The target is a Knr4/Smi1-like domain-containing protein from Cyanobacteriota.

Target sequence: MSICNLPEQFKLIFNENHPLSCSDLEIIQLERQQGINLPSTYKDFLKIMGHGAGKFLRGSDCFYQHLSQIQEWAKQLLVENDFPQTLPEDAFVFFMHQGYQFSFFRLSEGDNPPTYSYCEGQEEAYFIKSHDQFSDFLSVEINLYLKSLMLLAS

Starting minibinder sequence: MRKFSERFMEIVYALNFLLEDLPEEGILISLEELERMVESFVEKFGLSEEEREWLAFAARKKYEFDAKKALEKQ

Computed backbone of the complex, before any changes:
């Protein structure tokens, strides 16, 4: 299943933010490099904008060239903060914001998996389920982007 | 992070958005200048003390993270 509602939501940003896709070969290479099979909704994200989309998500490390590195940065962040848990063995970190916050999903949790997060300084001694589905993470990010533009315009 | 309103998160996003535009315009910003931008946002949006503290934390983490990336590329 593609990310059914995301193309319509993306119309709101594509006029100003040209998406740069990953190729099928790049996605296969990522899966081989990481030794994993990625969820189909996440692969759809990569096929739509895996190399970027203008200012959308700029400043976060979530695009193709960053994905290998943020796996290690997430583990280092947990160690630096003496977090009492490690990442699940089947976690894939898909988003890292400036070294203090990251999100992941578990490869065993389906094609549109729930997402979990960690933020430096959080009170919880466990990973917080941030969204019921990866596509919800993207919808929220789109809304935050659009609303931040409105705030700056006012 | 979950303690903060959706509106505050929009404000955090807005500051980050402005900070990502500065290098494209050829503007290098010091930590002190960054701190002044945080204070201007506090004043503009009427942020609480907790919100001010978190915004300052996030801005400082961005500054430190960007500096680390610059050194790693040398």
């Amino acid at each position: 299943m593609s990310i059914c509602n995301l193309p319509e939501q993306f119309k709101l940003i594509f006029n100003e933010n040209h998406p740069l896709s990953c190729s099928d070969l790049e996605i296969i290479q990522l899966e081989r490099q990481q030794g994993i099979n990625l969820p189909s909704t996440y692969k759809d994200f990569l096929k739509i904008m895996g190399h970027g989309a203008g200012k959308f998500l700029r400043g976060s490390d979530c695009f193709y060239q960053h994905l290998s590195q943020i796996q290690e940065w997430a583990k280092q962040l947990l160690v630096e903060n003496d977090f009492p848990q490690t990442l699940p063995e089947d976690a894939f970190v898909f988003f890292m914001h400036q070294g203090y916050q990251f999100s992941f999903f578990r490869l065993s949790e389906g094609d549109n998996p729930p997402t979990y997060s960690y933020c430096e300084g959080q009170e919880e001694a466990y990973f917080i389920k941030s969204h019921d589905q990866f596509s919800d993470f993207l919808s929220v990010e789109i809304n935050l982007y659009l609303k931040s533009l409105m705030l700056l315009a006012s | 992070m979950r303690k903060f309103s959706e509106r505050f998160m929009e404000i955090v996003y807005a500051l980050n958005f402005l900070l990502e535009d500065l290098p494209e315009e050829g503007i290098l910003i010091s930590l002190e200048e960054l701190e002044r931008m945080v204070e201007s946002f506090v004043e503009k949006f009427g942020l609480s003390e907790e919100e001010r503290e978190w915004l300052a934390f996030a801005a400082r983490k961005k500054y430190e993270f960007d500096a680390k990336k610059a050194l790693e590329k040398q």

All structures and outcomes here are computed predictions, with no measured affinities behind them.

## Variant 1

The binder received Y13→K and E20→N in helix 1 and K61→R in helix 3. Y13 had hydrogen-bonded to target E141 and lain against L144, Y145 and S148; E20 touched target R58 and G59; K61 met target Y100 and E120. The modelled interface was essentially unchanged, and the parent sequence stayed. K13 formed a salt bridge with E141, N20 bonded to the R58 backbone, and R61 kept its charge pairing with E120, suggesting that comparable interactions replaced the old ones.

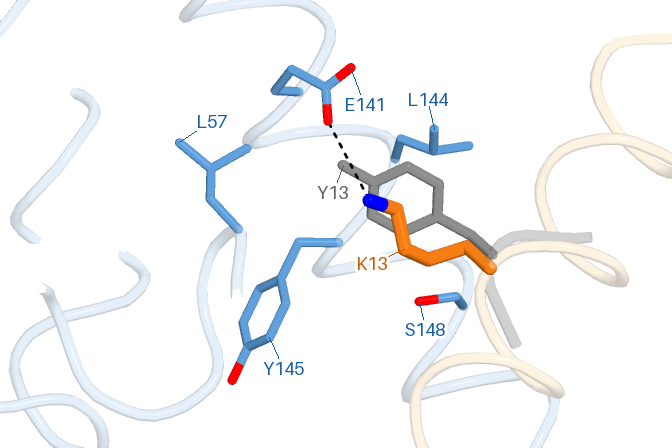
Y13→K beside target E141, L144, Y145 and S148, with the old side chain gray, the new one orange and target residues blue. Here and below, any dashes link polar atoms that lie close in one sampled model; the text goes by what most predictions agree on, which may be fewer bonds.

## Variant 2

L18→D and D21→E altered helix 1, where L18 rested on target L152 and D21 paired with target K55 and R58. The pair was expected to reduce affinity and was dropped. D18 only grazed L152, and both E21 and binder E24 lacked the earlier salt bridges to R58. Lost hydrophobic contact and lost charge pairing may both have mattered.

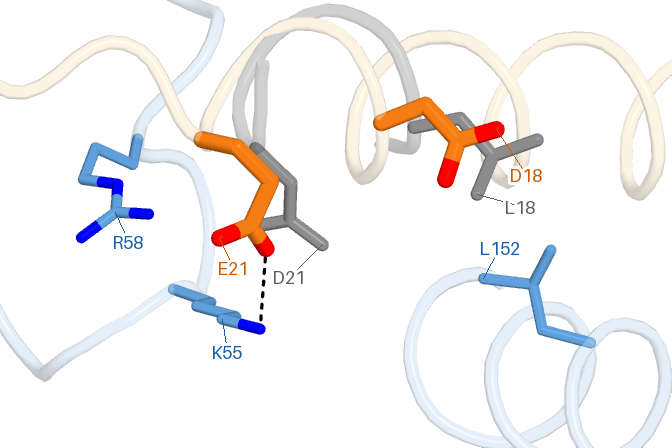
D21→E and L18→D near target K55, R58 and L152.

## Variant 3

A14→S and E24→S replaced helix 1 residues that touched target L152 and paired with target R58, respectively. The modelled interface deteriorated. S14 still met L152, but S24 made no lasting contact. The missing salt bridge, or a hydroxyl beside leucine, could explain this.

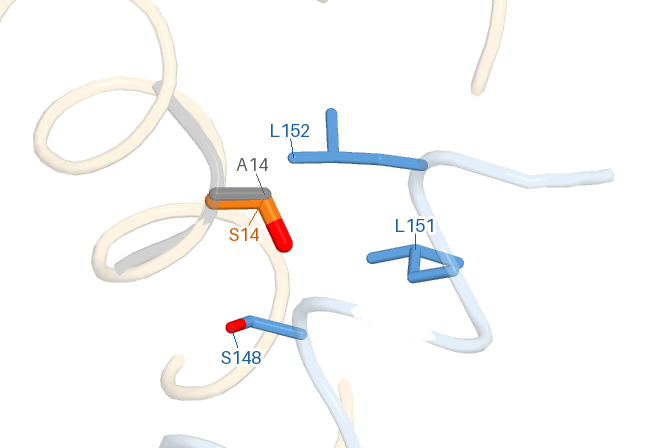
A14→S beside target S148, L151 and L152.

## Variant 4

This variant combined M1→S at the N-terminus, Y13→F in helix 1 and F65→Y in helix 3. M1 had brushed target C119, Y13 bonded to target E141, and F65 lay against target W73, Q98 and G99. Predicted to be advantageous, it became the parent sequence. S1 had no stable partner, F13 rested on E141 and L144, and Y65 added a hydrogen bond to target D61. That bond plausibly helped, although the changes were not separated.

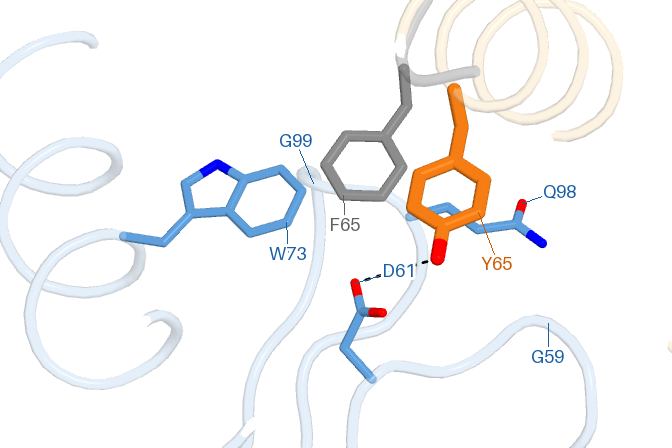
F65→Y among target D61, W73, Q98 and G99.

## Variant 5

E10→A removed a helix 1 salt bridge with target K147, while A58→V enlarged a helix 3 residue at the fringe of target Q98 and Y100. The modelled interface improved, and both changes were carried forward. A10 still touched K147, and V58 remained peripheral. Binder E6 gained a hydrogen bond to target N143 and binder M9 reached target L144, so a smaller residue 10 may have let the helix settle closer.

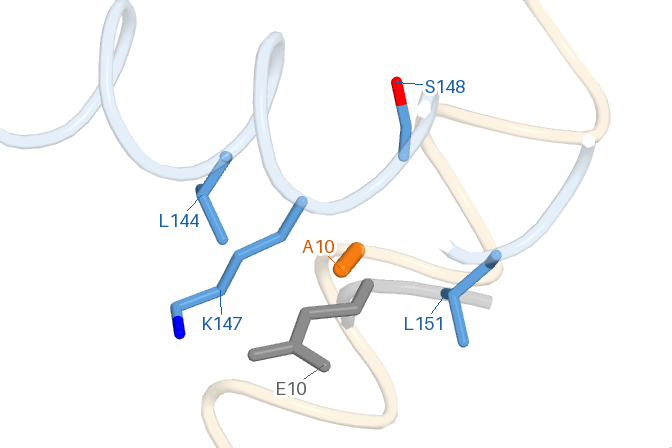
E10→A near target L144, K147, S148 and L151.

## Variant 6

F13→W enlarged the helix 1 ring on target E141 and L144, and K62→F replaced a helix 3 contact with target Q98. Together they were predicted to be damaging. W13 reached target L57 and H97 and bonded to E141, while F62 stayed on Q98. Binder F17 and E20 lost hydrogen bonds, perhaps because the added bulk shifted helix 1.

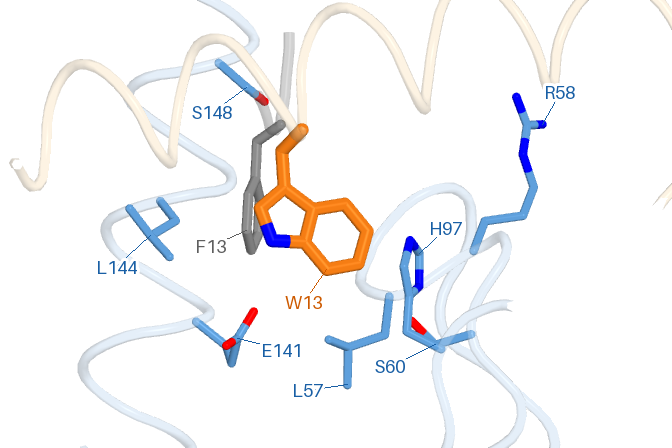
F13→W among target L57, H97, E141 and L144.

## Variant 7

In helix 1, F13→S removed the ring lying on target E141 and L144, and D21→Y replaced the partner of target K55 and R58. Predicted affinity fell sharply. S13 scarcely reached L144, and Y21 leaned on K55 without either salt bridge. Serine was probably too short, and tyrosine offered no complementary charge.

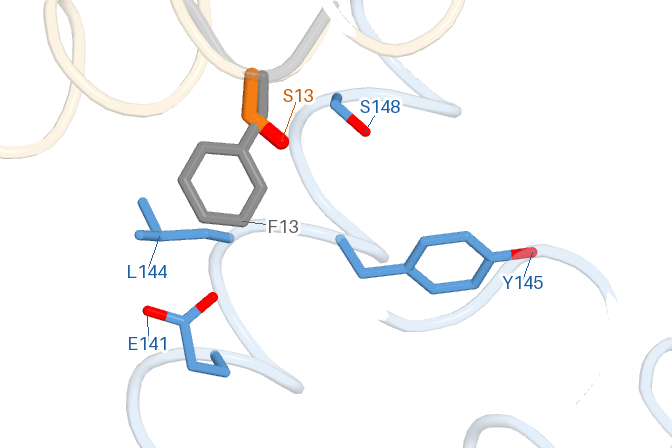
F13→S facing target E141, L144, Y145 and S148.

## Variant 8

E24→Y and K61→I replaced two charged residues: E24 in helix 1 had paired with target R58, and K61 in helix 3 with target E120 while lying on Y100. The modelled interface deteriorated severely. Y24 still touched R58 and I61 touched Y100, but nonpolar contact apparently could not replace the salt bridges.

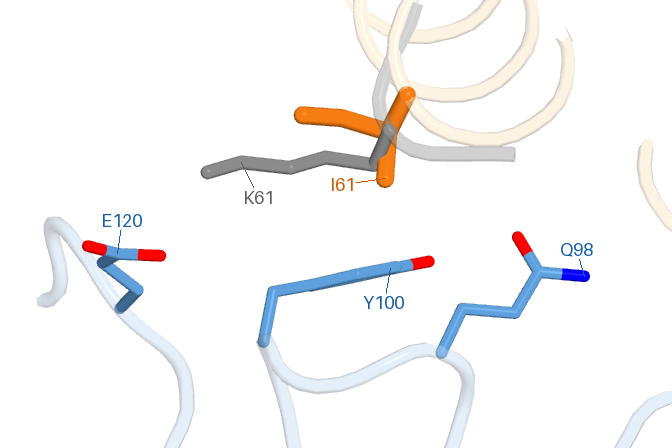
K61→I near target Q98, Y100 and E120.

## Variant 9

L18→K altered the helix 1 contact with target L152, and Y65→F removed the helix 3 hydroxyl bonded to target D61. This was expected to reduce affinity greatly. K18 remained against L152, and F65 kept target W73 and Q98 but could not bond to D61. That loss, a charge beside leucine, or both were likely responsible.

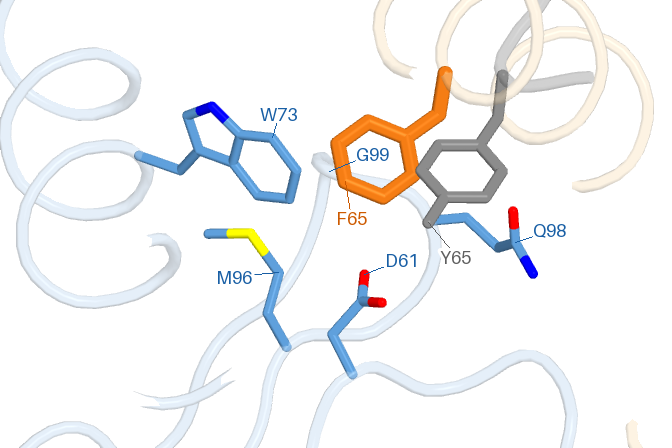
Y65→F beside target D61, W73, Q98 and G99.

## Variant 10

A14→F and F57→W added bulk where A14, in helix 1, met target S148 and L152 and F57, in helix 3, met target Y100. The combination was predicted to be highly damaging. F14 touched target L151 and L152, and W57 extended to target E120, but binder E6, M9 and I11 lost packing. The ring at 14 may have propped helix 1 away from the target helix.

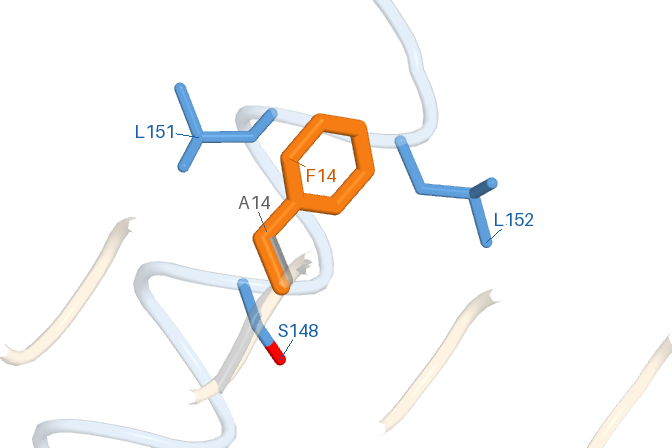
A14→F against target S148, L151 and L152.

## Variant 11

F17→E and P23→V both lay in helix 1. F17 had contacted target K55, Y145, L149 and L152, with a backbone hydrogen bond to R58; P23 had no steady partner. The variant was expected to enhance affinity and became the parent sequence. E17 kept Y145 and the backbone bond and added a salt bridge to R58, while V23 stayed out of contact. Charge pairing may have helped, as may the removal of a helix-disrupting proline.

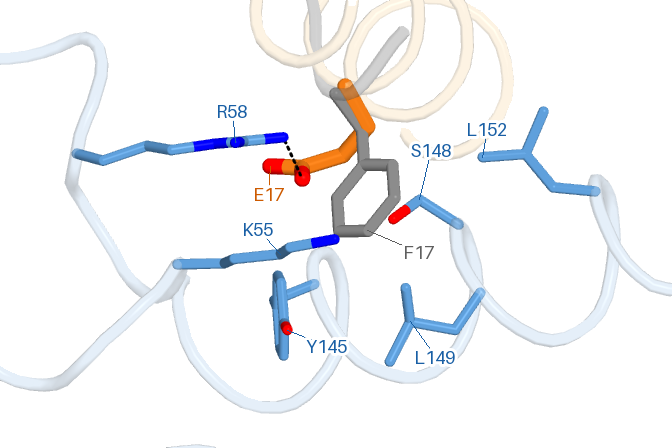
F17→E among target K55, R58, Y145, L149 and L152.

## Variant 12

R7→K and E17→D were conservative helix 1 changes. R7 had no regular target contact, whereas E17 engaged target R58 and Y145. The modelled interface deteriorated. K7 remained free, and D17 preserved both bonds to R58 while trading Y145 for target L152. The contacts offer no clear explanation, though aspartate generally suits helices less than glutamate.

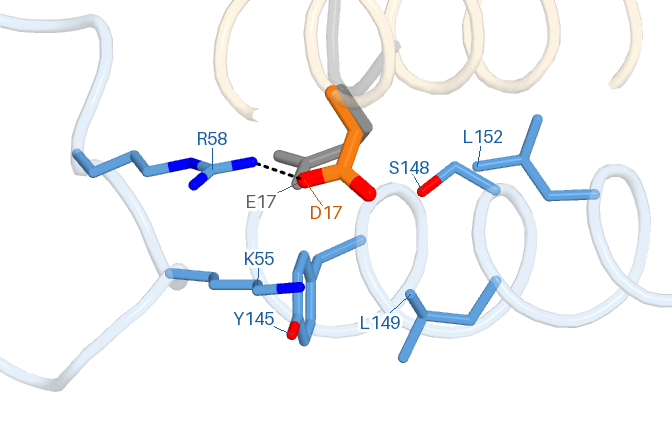
E17→D near target R58, Y145 and L152.

## Variant 13

R2→Q changed an N-terminal loop residue that skimmed target G121, and D21→V changed the helix 1 partner of target K55 and R58. Lower affinity was predicted. Q2 found no partner, V21 hardly reached R58, and binder E17 lost its backbone bond to R58. Removing the acid from this basic patch was the likelier cause.

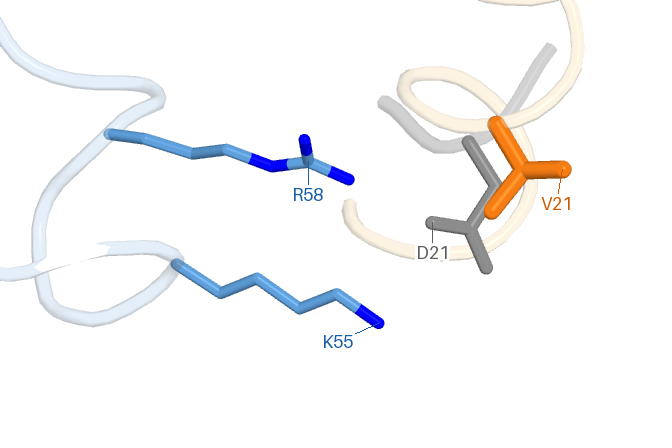
D21→V facing target K55 and R58.

## Variant 14

A14→Y and D21→E in helix 1 accompanied K62→T in helix 3. A14 had nestled against target S148, L151 and L152, D21 paired with target K55 and R58, and K62 touched target Q98. The modelled interface deteriorated greatly. E21 kept both salt bridges and T62 bonded to Q98, but Y14 lost S148, and binder E6 and M9 lost contacts. Crowding at position 14 again seemed plausible.

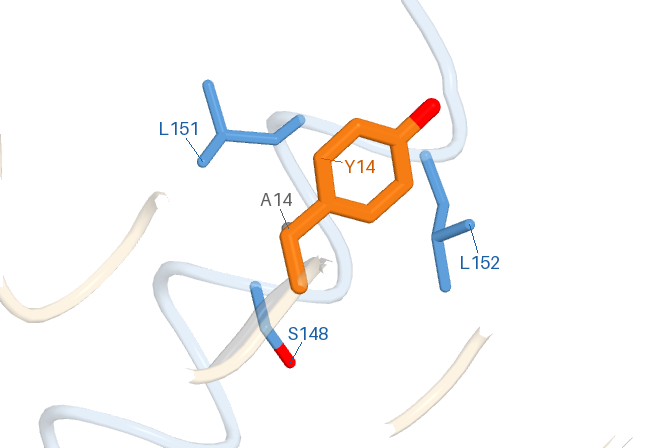
A14→Y against target S148, L151 and L152.

## Variant 15

F13→H and E17→L altered the helix 1 residues lying on target E141 and L144 and pairing with target R58, respectively. They were predicted to be tolerated, with no clear gain, so the parent sequence remained. H13 bonded to E141 and kept L144; L17 exchanged the salt bridge for contact with target L152. Hydrophobic contact apparently could stand in for charge pairing at 17.

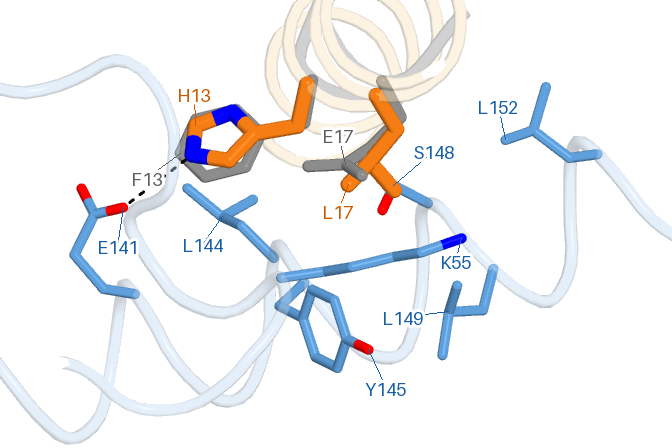
E17→L and F13→H near target E141, L144, Y145 and L152.

## Variant 16

N16→T replaced a helix 1 residue hydrogen-bonded to target Q98, and K61→L replaced the helix 3 partner of target Y100 and E120. A large loss of affinity was expected. T16 made no persistent contact, and L61 retained only Y100. As with I61, the missing positive charge probably hurt, though the lost Q98 bond could share the blame.

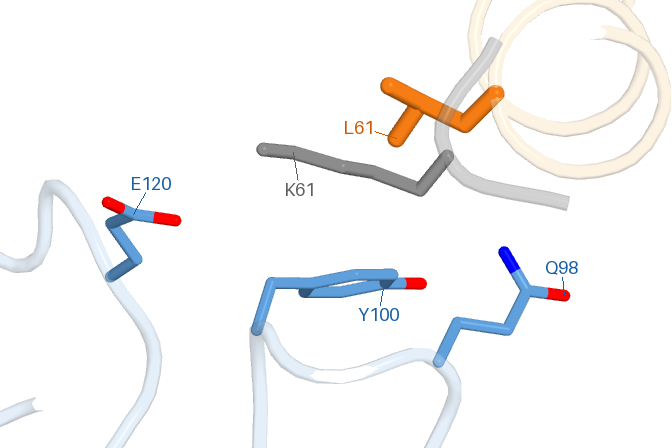
K61→L near target Q98, Y100 and E120.

## Variant 17

Helix 1 received A10→L, E17→R and L18→I, at residues that had met target K147, R58 and L152, respectively. The set was predicted to be damaging. L10 added target L144 and I18 kept L152, but R17 held only target Y145, and binder E6 and M9 lost contacts. Repulsion from R58 or crowding at 10 could account for this.

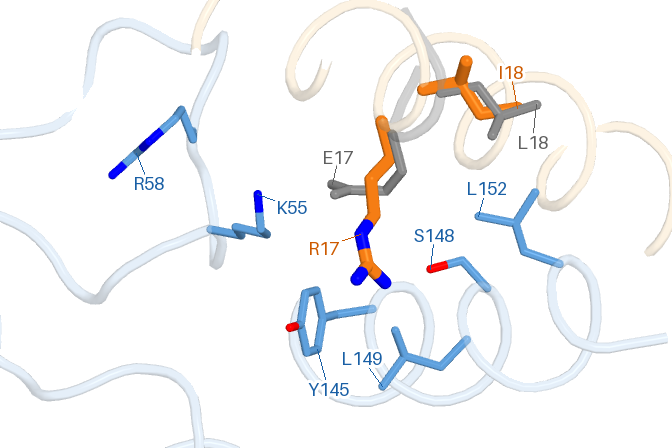
E17→R and L18→I near target K55, R58, Y145 and L152.

## Variant 18

S1→R changed the N-terminal residue whose backbone bonded to target E124, and A14→M lengthened the helix 1 side chain facing target S148, L151 and L152. The modelled interface deteriorated. R1 only skirted E124, and M14 kept the leucines but lost S148, again suggesting little room at 14.

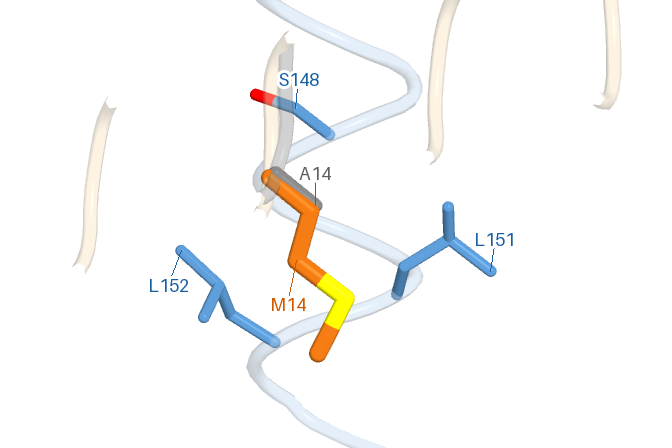
A14→M against target S148, L151 and L152.

## The resulting design

Variant 11 was the best overall, with a confidently modelled interface predicted to be far better than the starting one. It carried M1→S, E10→A, Y13→F, F17→E, P23→V, A58→V and F65→Y.

Final sequence: SRKFSERFMAIVFALNELLEDLVEEGILISLEELERMVESFVEKFGLSEEEREWLAFVARKKYEYDAKKALEKQ

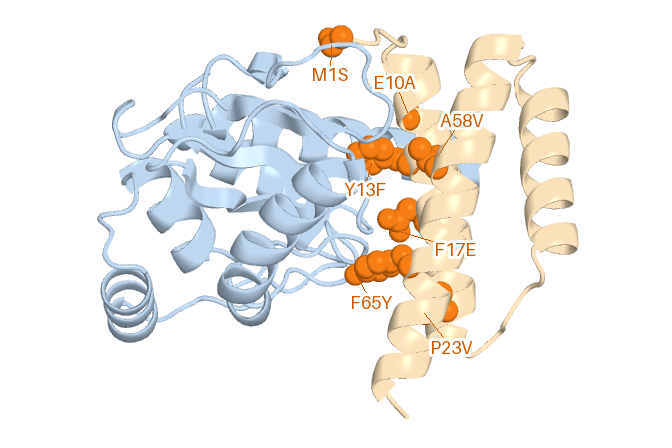
The final complex, with the target pale blue, the binder pale orange and side chains that differ from the start as orange spheres.

## What the predictions favor

Because changes always came in groups, preferences at single positions remain inferences. Along the target helix spanning E141 to L152, the predictions favored alanine at binder positions 10 and 14 and leucine at 18. Every replacement of A14, especially an aromatic one, came with a poorer prediction. Position 13 needed to reach target L144: phenylalanine was retained and tyrosine, lysine and histidine appeared workable, whereas serine and tryptophan appeared unfavorable.

Target K55 and R58 favored acids opposite them, particularly binder D21 and E24. Position 17 accepted glutamate or leucine, but variants with arginine or aspartate fared worse.

In helix 3, the predictions favored lysine or arginine at 61, spanning target Y100 and E120, and tyrosine at 65, touching target W73 and bonding to D61. Binder W54 and F57 also covered Y100, while N16 and K62 engaged target Q98. The main things to avoid were bulk at 14 and the loss of charge at 21 or 61.